Designing an antibody Fv against a Sel1 repeat protein

The target is a Sel1 repeat family protein from Mesosutterella multiformis, or possibly one domain of it. Its site spans helices and adjoining loops, mixing hydrophobic, polar and charged residues.

Target sequence: MNGKLGDEMKKDGIPFLEKAAEANDPYGTLNFGLAYLSGTVIALDREKGKALVKKAADLGSDDAASMLESLA

Starting Fv: VH: QVQLQESGPGLVKPSETLSLTCTVSGGSIESSYRSWIRQPPGKGLEWIGYIDNSGSTNYNPSLKSRVTISVDTSKKQFSLKLSSVTAADTAVYYCARDLNLFANPLISIWGQGTMVTVSS VL: QSALTQPASVSGSPGQSITISCTGTSSDVEDLDFVSWYQQHPGKAPKFMIYDPPDGTSGVSNRFSGSKSGNTASLTISGLQAEDEADYYCSSRDGDVPFAFGGGTKLTVL

Predicted starting complex, target first:
């Protein structure tokens, strides 16, 4: 496994995360939010990223809930 | 809230198999990668391996020949077996949830940890 | 054996800023794209702190920030407080190893 997924391959994963978020999948919604917060594959967008992490928590992601407690 | 709890024998004899179970409560076992991590007393963290959402495993190369990670979704459990243990395997063992964003580790939730001592 | 190198210890006084580094052994910069940081207080399990990098510009209350330059990621703690005294670990993919932790850094608040 090449740990260096090219930027193009990582960007190819973004549509899957977006579709998962649109389908209200908690895992995909969280990961989409984290992609925005990291700013390494897609442009950094803190407000959108935080909103997606909160949405994932509302959808039942305990991972997201735990992260919101840590960020407080 | 999801909680992870390790269980298994705290004392294992050399050359035997260390066997631990992680029980997931309050949430889904299938929403993240299932990882095992250990920490020898007074030392750093060492990743052991994970089992991903498709059931495929990936192990630390230094341990790969001795490690088996498996999942039982009906019991909301996943397990670690580490064969042929020595004193070097004495550690606190953690089960964990790993989001694995873009193939990079991100441990979102850790178990409490369980001490396993390998002693003759 | 850790593929990520961290200093064994760092120290600072209350109110100061300190930085903890995490350097990969590979020459490939992309191996550290998504560095995660964990805090561990004595006797407790580690916990996730940040996913590189958080918003530091508006964060009067956000004292932890991550950054990356080349093959080195950094965790900066500003406004150092006594409760920040803990062990800190980084994690990332490093080359063909899908999951590596740094060796850990003990932060002492003087």
């Amino acid at each position: 496994m090449n740990g260096k997924l090219g930027d193009e391959m990582k960007k190819d994963g973004i549509p899957f995360l977006e579709k998962a978020a649109e389908a209200n999948d908690p895992y995909g919604t969280l990961n989409f939010g984290l992609a925005y917060l990291s700013g390494t594959v897609i442009a950094l967008d803190r407000e959108k990223g935080k909103a997606l992490v909160k949405k994932a928590a509302d959808l039942g992601s305990d991972d997201a809930a735990s992260m919101l407690e840590s960020l407080a | 809230q999801v909680q992870l709890q390790e269980s298994g024998p705290g004392l294992v004899k050399p050359s035997e198999t260390l066997s631990l179970t992680c029980t997931v409560s309050g949430g889904s076992i299938e929403s993240s990668y299932r990882s095992w991590i250990r920490q020898p007393p007074g030392k750093g963290l060492e990743w052991i391996g994970y089992i991903d959402n498709s059931g495929s495993t990936n192990y630390n190369p230094s341990l790969k020949s001795r490690v088996t990670i498996s999942v039982d979704t009906s019991k909301k459990q996943f397990s670690l077996k580490l064969s042929s243990v020595t004193a070097a395997d004495t550690a606190v063992y953690y089960c964990a949830r790993d989001l694995n964003l873009f193939a990079n580790p991100l441990i979102s939730i850790w178990g409490q940890g369980t001490m396993v001592t390998v002693s003759s | 054996q850790s593929a990520l190198t961290q200093p064994a210890s760092v120290s600072g006084s209350p109110g100061q800023s300190i930085t903890i580094s995490c350097t990969g052994t590979s020459s490939d910069v992309e191996d550290l794209d998504f560095v995660s940081w964990y805090q561990q207080h004595p006797g407790k399990a580690p916990k996730f702190m940040i996913y590189d990098p958080p918003d530091g510009t508006s964060g009067v209350s956000n004292r932890f920030s991550g950054s990356k330059s080349g093959n080195t990621a950094s965790l900066t703690i500003s406004g150092l407080q006594a409760e920040d005294e803990a062990d800190y670990y980084c994690s990332s993919r490093d080359g063909d190893v899908p999951f590596a932790f740094g060796g850990g850094t003990k932060l002492t608040v003087l």

Binder residues are labelled VH or VL, and unlabelled residues belong to the target. Numbering is sequential along each chain. All structures and binding outcomes here are computed predictions, not measurements. Each variant is built from, and compared with, the best design so far, called the parent sequence.

Variant 1. The mutations are VH Leu101 to Phe in CDR-H3 and VL Pro53 to Val in CDR-L2. The leucine rests on Asn31 and Leu34, while the proline grazes Leu37. The binder is predicted to bind more tightly, and both mutations are kept. The pose shifts, the phenylalanine adds Ala35, and the valine meets Ser38. Fuller packing at either position may be responsible.

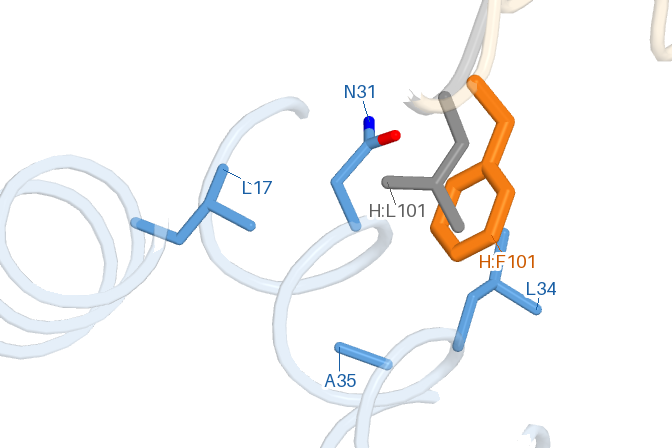
VH Leu101 to Phe near Asn31, Leu34 and Ala35, with the old side chain gray, the new one orange and target residues blue. Only one of the repeated predictions is pictured each time, with dashes for its possible hydrogen bonds; a bond that most other predictions lack is treated as absent in the text.

Variant 2. VH Leu99 to His, in CDR-H3, accompanies VL Val53 to Gln. The leucine contacts Leu30, Asp63 and Met67, and its backbone hydrogen-bonds to Tyr27; the valine touches Ser38. The binder is expected to bind more avidly, and both carry forward. Histidine hydrogen-bonds to Asn31, and the VH Asn100 backbone bonds to Tyr27 and Asn31. Glutamine lies against Leu44, its backbone bonding to Arg46. The added hydrogen bonds plausibly help.

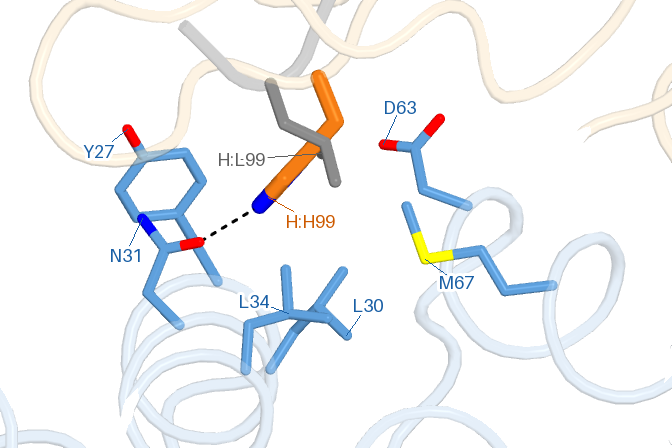
VH Leu99 to His among Tyr27, Leu30, Asn31 and Asp63.

Variant 3. VH His99 to Val replaces a ring touching Tyr27, Leu30, Asn31, Asp63 and Met67. Predicted binding deteriorates, so the parent sequence stands. Valine manages only Asp63 packing and a backbone bond to Tyr27, and VH Asn100 loses both bonds. The position seems to reward reach and a polar side chain.

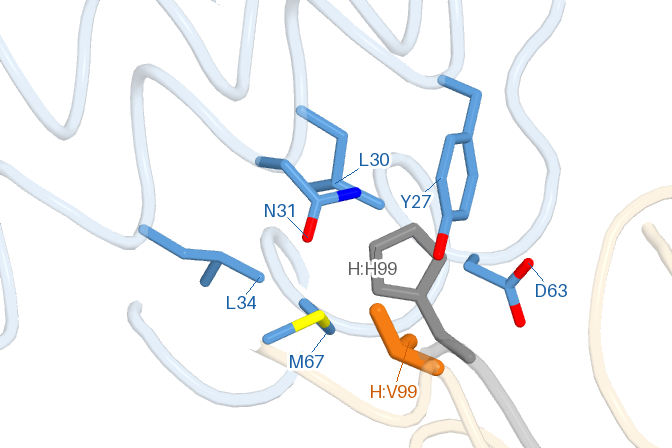
VH His99 to Val among Tyr27, Asn31, Asp63 and Met67.

Variant 4. VH Ile29 to Met, in CDR-H1, joins VL Asp96 to Phe, in CDR-L3. The isoleucine has no lasting target contact; the aspartate rests on Asn2. The computed outcome is positive for binding, and both are retained. Methionine also stays off the target and phenylalanine only brushes Asn2, so the contacts leave this gain unexplained.

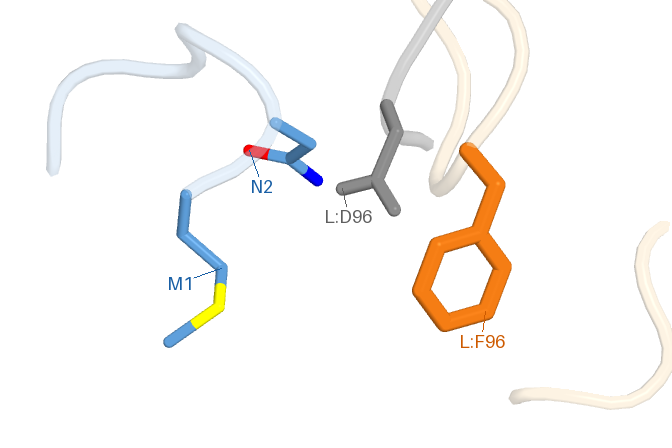
VL Asp96 to Phe beside Met1 and Asn2.

Variant 5. VH Ser32 to Trp, in CDR-H1, comes with VL Gln53 to Glu. In the current model, the old residues merely skim Tyr27 and Lys50, respectively. Computed binding falls sharply, and both are dropped. No reliable pose emerges, leaving it unclear whether bulk or charge is responsible.

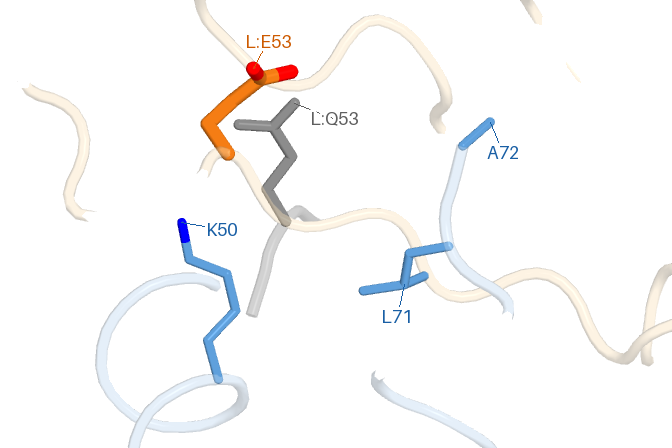
VL Gln53 to Glu, laid onto the parent's pose, near Lys50, Leu71 and Ala72.

Variant 6. VH Phe101 to Trp is paired with VL Pro54 to Asp, in CDR-L2. The phenylalanine covers Asn31, Leu34 and Ala35; the proline has no stable partner. The binder is predicted to bind far less tightly, and neither is kept. Tryptophan adds Ser38 and aspartate grazes Arg46, but the pose moves and CDR-H3 loses contacts with Leu5. The larger ring may displace the loop, though the aspartate could contribute.

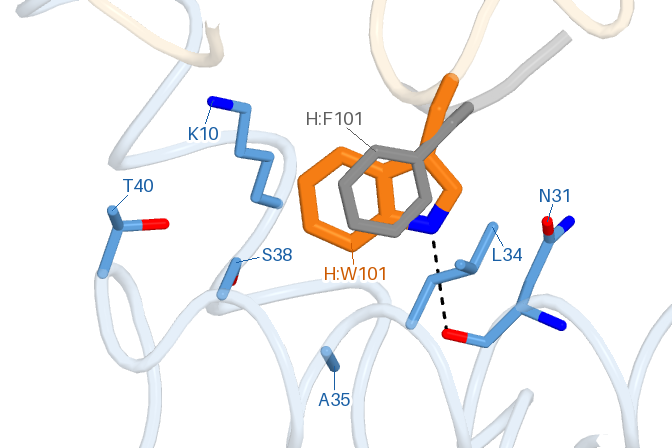
VH Phe101 to Trp near Asn31, Leu34, Ala35 and Ser38.

Variant 7. VH Phe101 to Gln replaces the same ring, while VL Asp52 to Trp replaces a CDR-L2 residue that touches Lys50 and forms a salt bridge with Arg46. Much weaker binding is expected, and the parent sequence stays. In a shifted pose, glutamine retains only Leu34, and tryptophan lies on Leu37 and Leu71. Lost aromatic packing and lost charge pairing are both plausible causes.

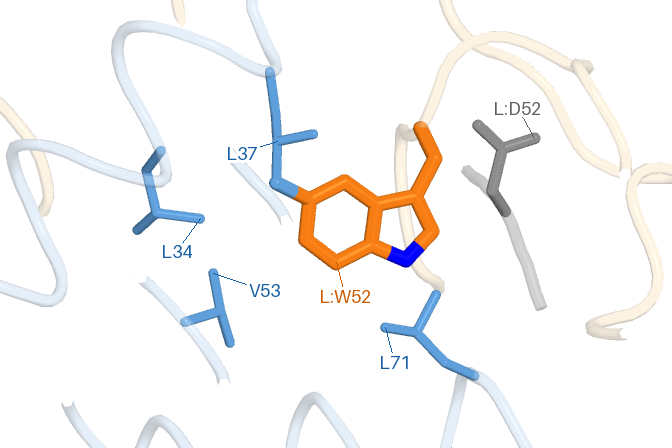
VL Asp52 to Trp near Leu37 and Leu71, with the parent laid onto the new pose.

Variant 8. VH Phe101 to Gly removes the side chain over Asn31, Leu34 and Ala35, and VL Ser58 to Asn alters a CDR-L2 residue brushing Glu47. Predicted binding deteriorates greatly, and both are discarded. The binder cannot be placed with confidence. The missing ring is a likely cause, although its effect is not isolated.

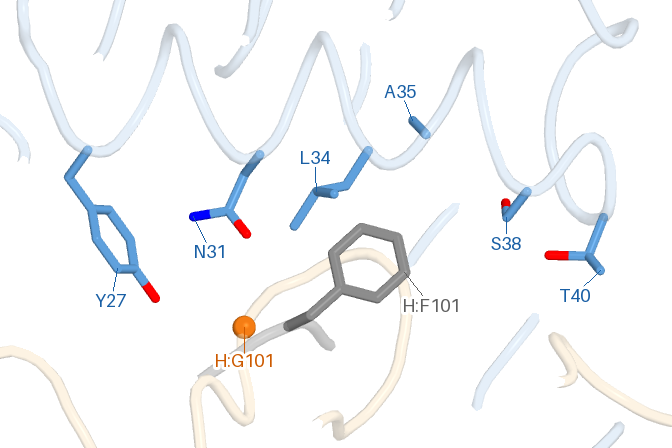
VH Phe101 to Gly near Asn31, Leu34 and Ala35.

Variant 9. VL Pro54 to Ser changes a residue without steady target contact. Predicted binding moves upward, and the serine is adopted. It nestles against Leu37 with a backbone-to-backbone hydrogen bond, while VL Phe34, VL Phe48 and VL Tyr51 gain packing. Proline lacks a backbone NH, so a small residue supplying one may let the loop settle.

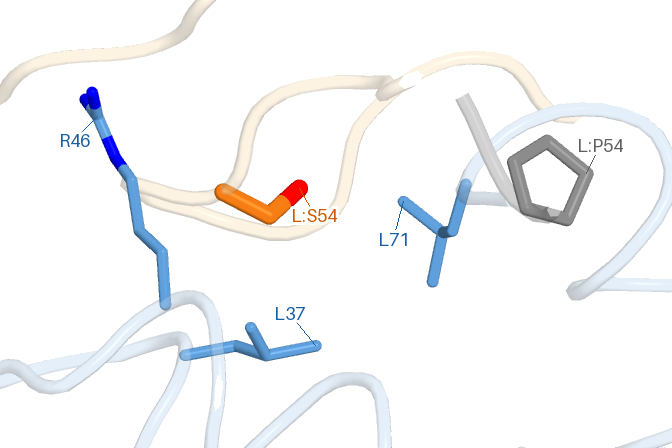
VL Pro54 to Ser near Leu37, Arg46 and Leu71, with the parent laid onto the new pose.

Variant 10. VH Ser108 to Lys, in CDR-H3, accompanies VL Asp55 to Trp, in CDR-L2. The serine hydrogen-bonds to Asp63 and Ser66; the aspartate forms salt bridges with Arg46 and Lys50. The computed outcome is strongly negative, and neither is retained. Lysine finds no stable partner, and tryptophan touches both basic residues without pairing their charges. Either polar loss could matter.

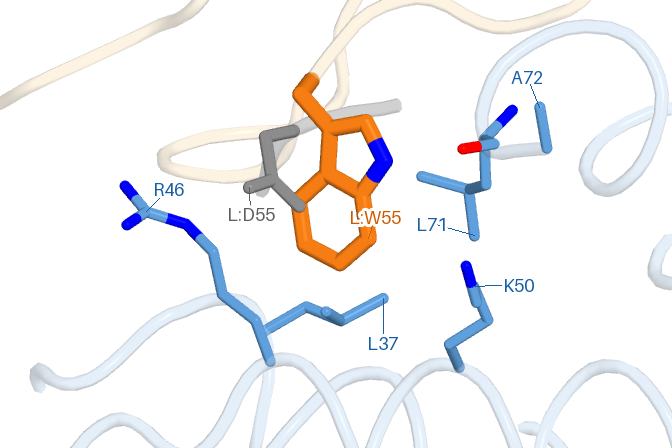
VL Asp55 to Trp beside Arg46 and Lys50.

Variant 11. VH Ser31 to Gly, in CDR-H1, joins VL Gln53 to Val. The serine grazes Tyr27; the glutamine now touches Leu44 and hydrogen-bonds with Leu37, Ser38 and Arg46. Far looser binding is predicted, so the parent sequence stands. No dependable pose results. Valine was accepted here in variant 1, so the loop may since have come to rely on glutamine, or glycine may loosen CDR-H1.

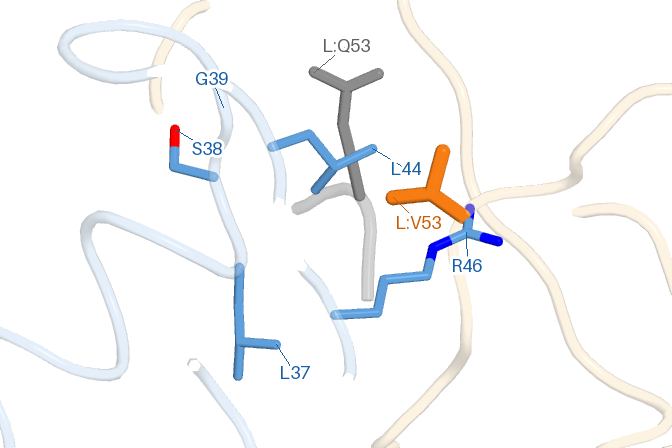
VL Gln53 to Val, laid onto the parent's pose, near Leu37, Ser38, Leu44 and Arg46.

Variant 12. VH Phe102 to Gln, in CDR-H3, comes with VL Asp52 to Asn. The ring sits among Leu5, Lys10, Ile14 and Leu17; the aspartate now hydrogen-bonds to Ser38. The binder is expected to bind much less avidly, and both are dropped. The pose shifts, and glutamine only skims Lys10, while asparagine bonds to the Ser38 backbone. Uncovering the hydrophobic patch is probably costly, though the lost charge may also count.

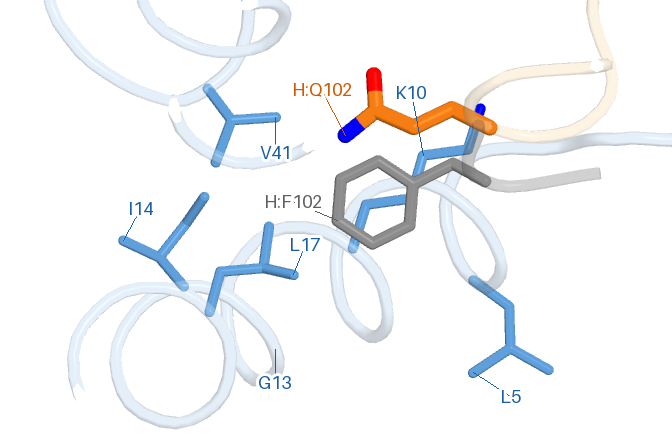
VH Phe102 to Gln among Leu5, Lys10, Ile14 and Leu17.

Variant 13. VH Ser31 to Asn and VL Asp52 to His alter the residues grazing Tyr27 and bonding to Ser38, respectively. Predicted binding deteriorates steeply, and neither is kept. Asparagine rests on Tyr27, but histidine loses Ser38 and VH Asn100 loses its backbone bonds. Every variant replacing VL Asp52 fares poorly, suggesting that aspartate matters, although each carries a second mutation.

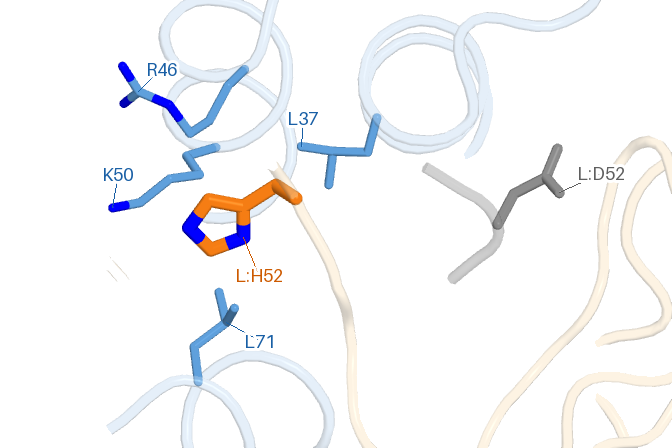
VL Asp52 to His near Leu37, Arg46 and Lys50, with the parent laid onto the new pose.

Variant 14. VL Leu32 to Ile, in CDR-L1, accompanies VL Tyr51 to Leu, in the framework. The leucine brushes Lys4; the tyrosine leans on Leu34. Predicted binding stays about level, and the parent sequence remains. Isoleucine still brushes Lys4, and the new leucine covers Leu34 and Ser38, suggesting that aliphatic packing suffices there.

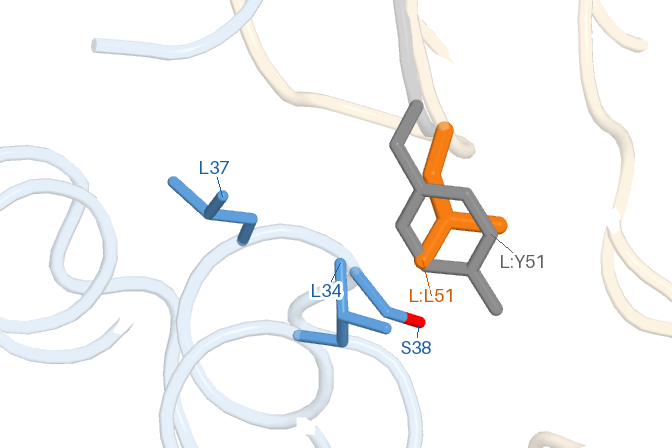
VL Tyr51 to Leu beside Leu34, Leu37 and Ser38.

Variant 15. VH Ile109 to Asn, in CDR-H3, joins VL Ser54 to Phe. The isoleucine contacts Ser66; the serine bonds to the Leu37 backbone. The computed outcome is negative, and both are discarded. Asparagine scarcely reaches Ser66. Phenylalanine touches Leu37, Lys50 and Leu71 but lacks the backbone bond, so added packing apparently fails to offset the losses.

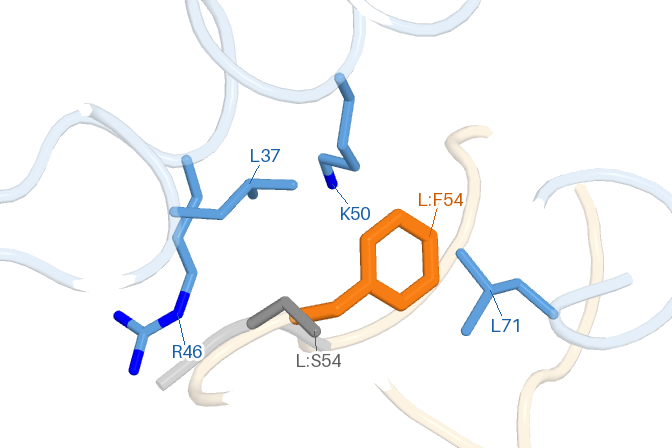
VL Ser54 to Phe near Leu37, Lys50 and Leu71.

Variant 16. VH Ser28 to Asn changes a CDR-H1 residue grazing Asp62. The binder is predicted to bind about as tightly, and the parent sequence is retained. A backbone hydrogen bond to Asp62 appears, perhaps too peripheral to matter.

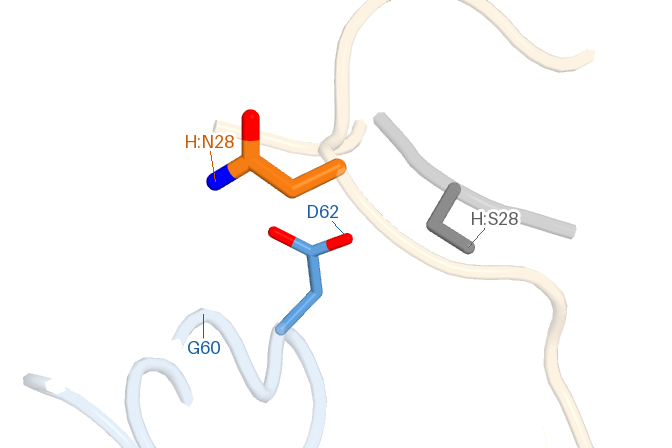
VH Ser28 to Asn beside Gly60 and Asp62.

The best design overall is variant 9, with a confidently modelled interface and far better predicted binding than the start. Its new residues are VH Met29, VH His99, VH Phe101, VL Gln53, VL Ser54 and VL Phe96.

Final Fv: VH: QVQLQESGPGLVKPSETLSLTCTVSGGSMESSYRSWIRQPPGKGLEWIGYIDNSGSTNYNPSLKSRVTISVDTSKKQFSLKLSSVTAADTAVYYCARDHNFFANPLISIWGQGTMVTVSS VL: QSALTQPASVSGSPGQSITISCTGTSSDVEDLDFVSWYQQHPGKAPKFMIYDQSDGTSGVSNRFSGSKSGNTASLTISGLQAEDEADYYCSSRDGFVPFAFGGGTKLTVL

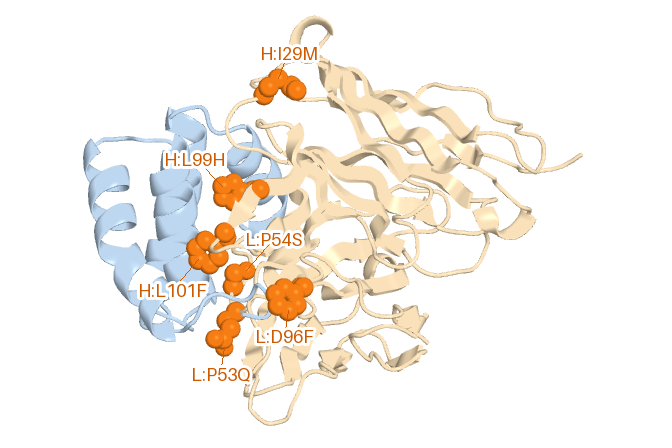
The final complex, with the target pale blue, the binder pale orange and side chains that differ from the start as orange spheres.

In CDR-H3, the predictions favor a polar ring at VH 99 bonding to Asn31, phenylalanine at VH 101 over Leu34 and Ala35, and a hydrophobic ring at VH 102 against Leu5, Ile14 and Leu17. VH Arg97 and VH Ser108 supply charged and polar partners for Asp63. In CDR-L2, they favor aspartate at VL 52, glutamine at VL 53 and a small serine at VL 54, hydrogen-bonding along Leu37 and Ser38, followed by an acid at VL 55 facing Arg46 and Lys50.

Only the preferences at VH 99 and VL 54 are backed by single mutations. With that caution, the predictions argue against enlarging or removing the VH 101 ring, making VH 102 polar, trading the CDR-L2 acids for bulk, or disturbing the backbone bonds from VH Asn100 to Tyr27 and Asn31.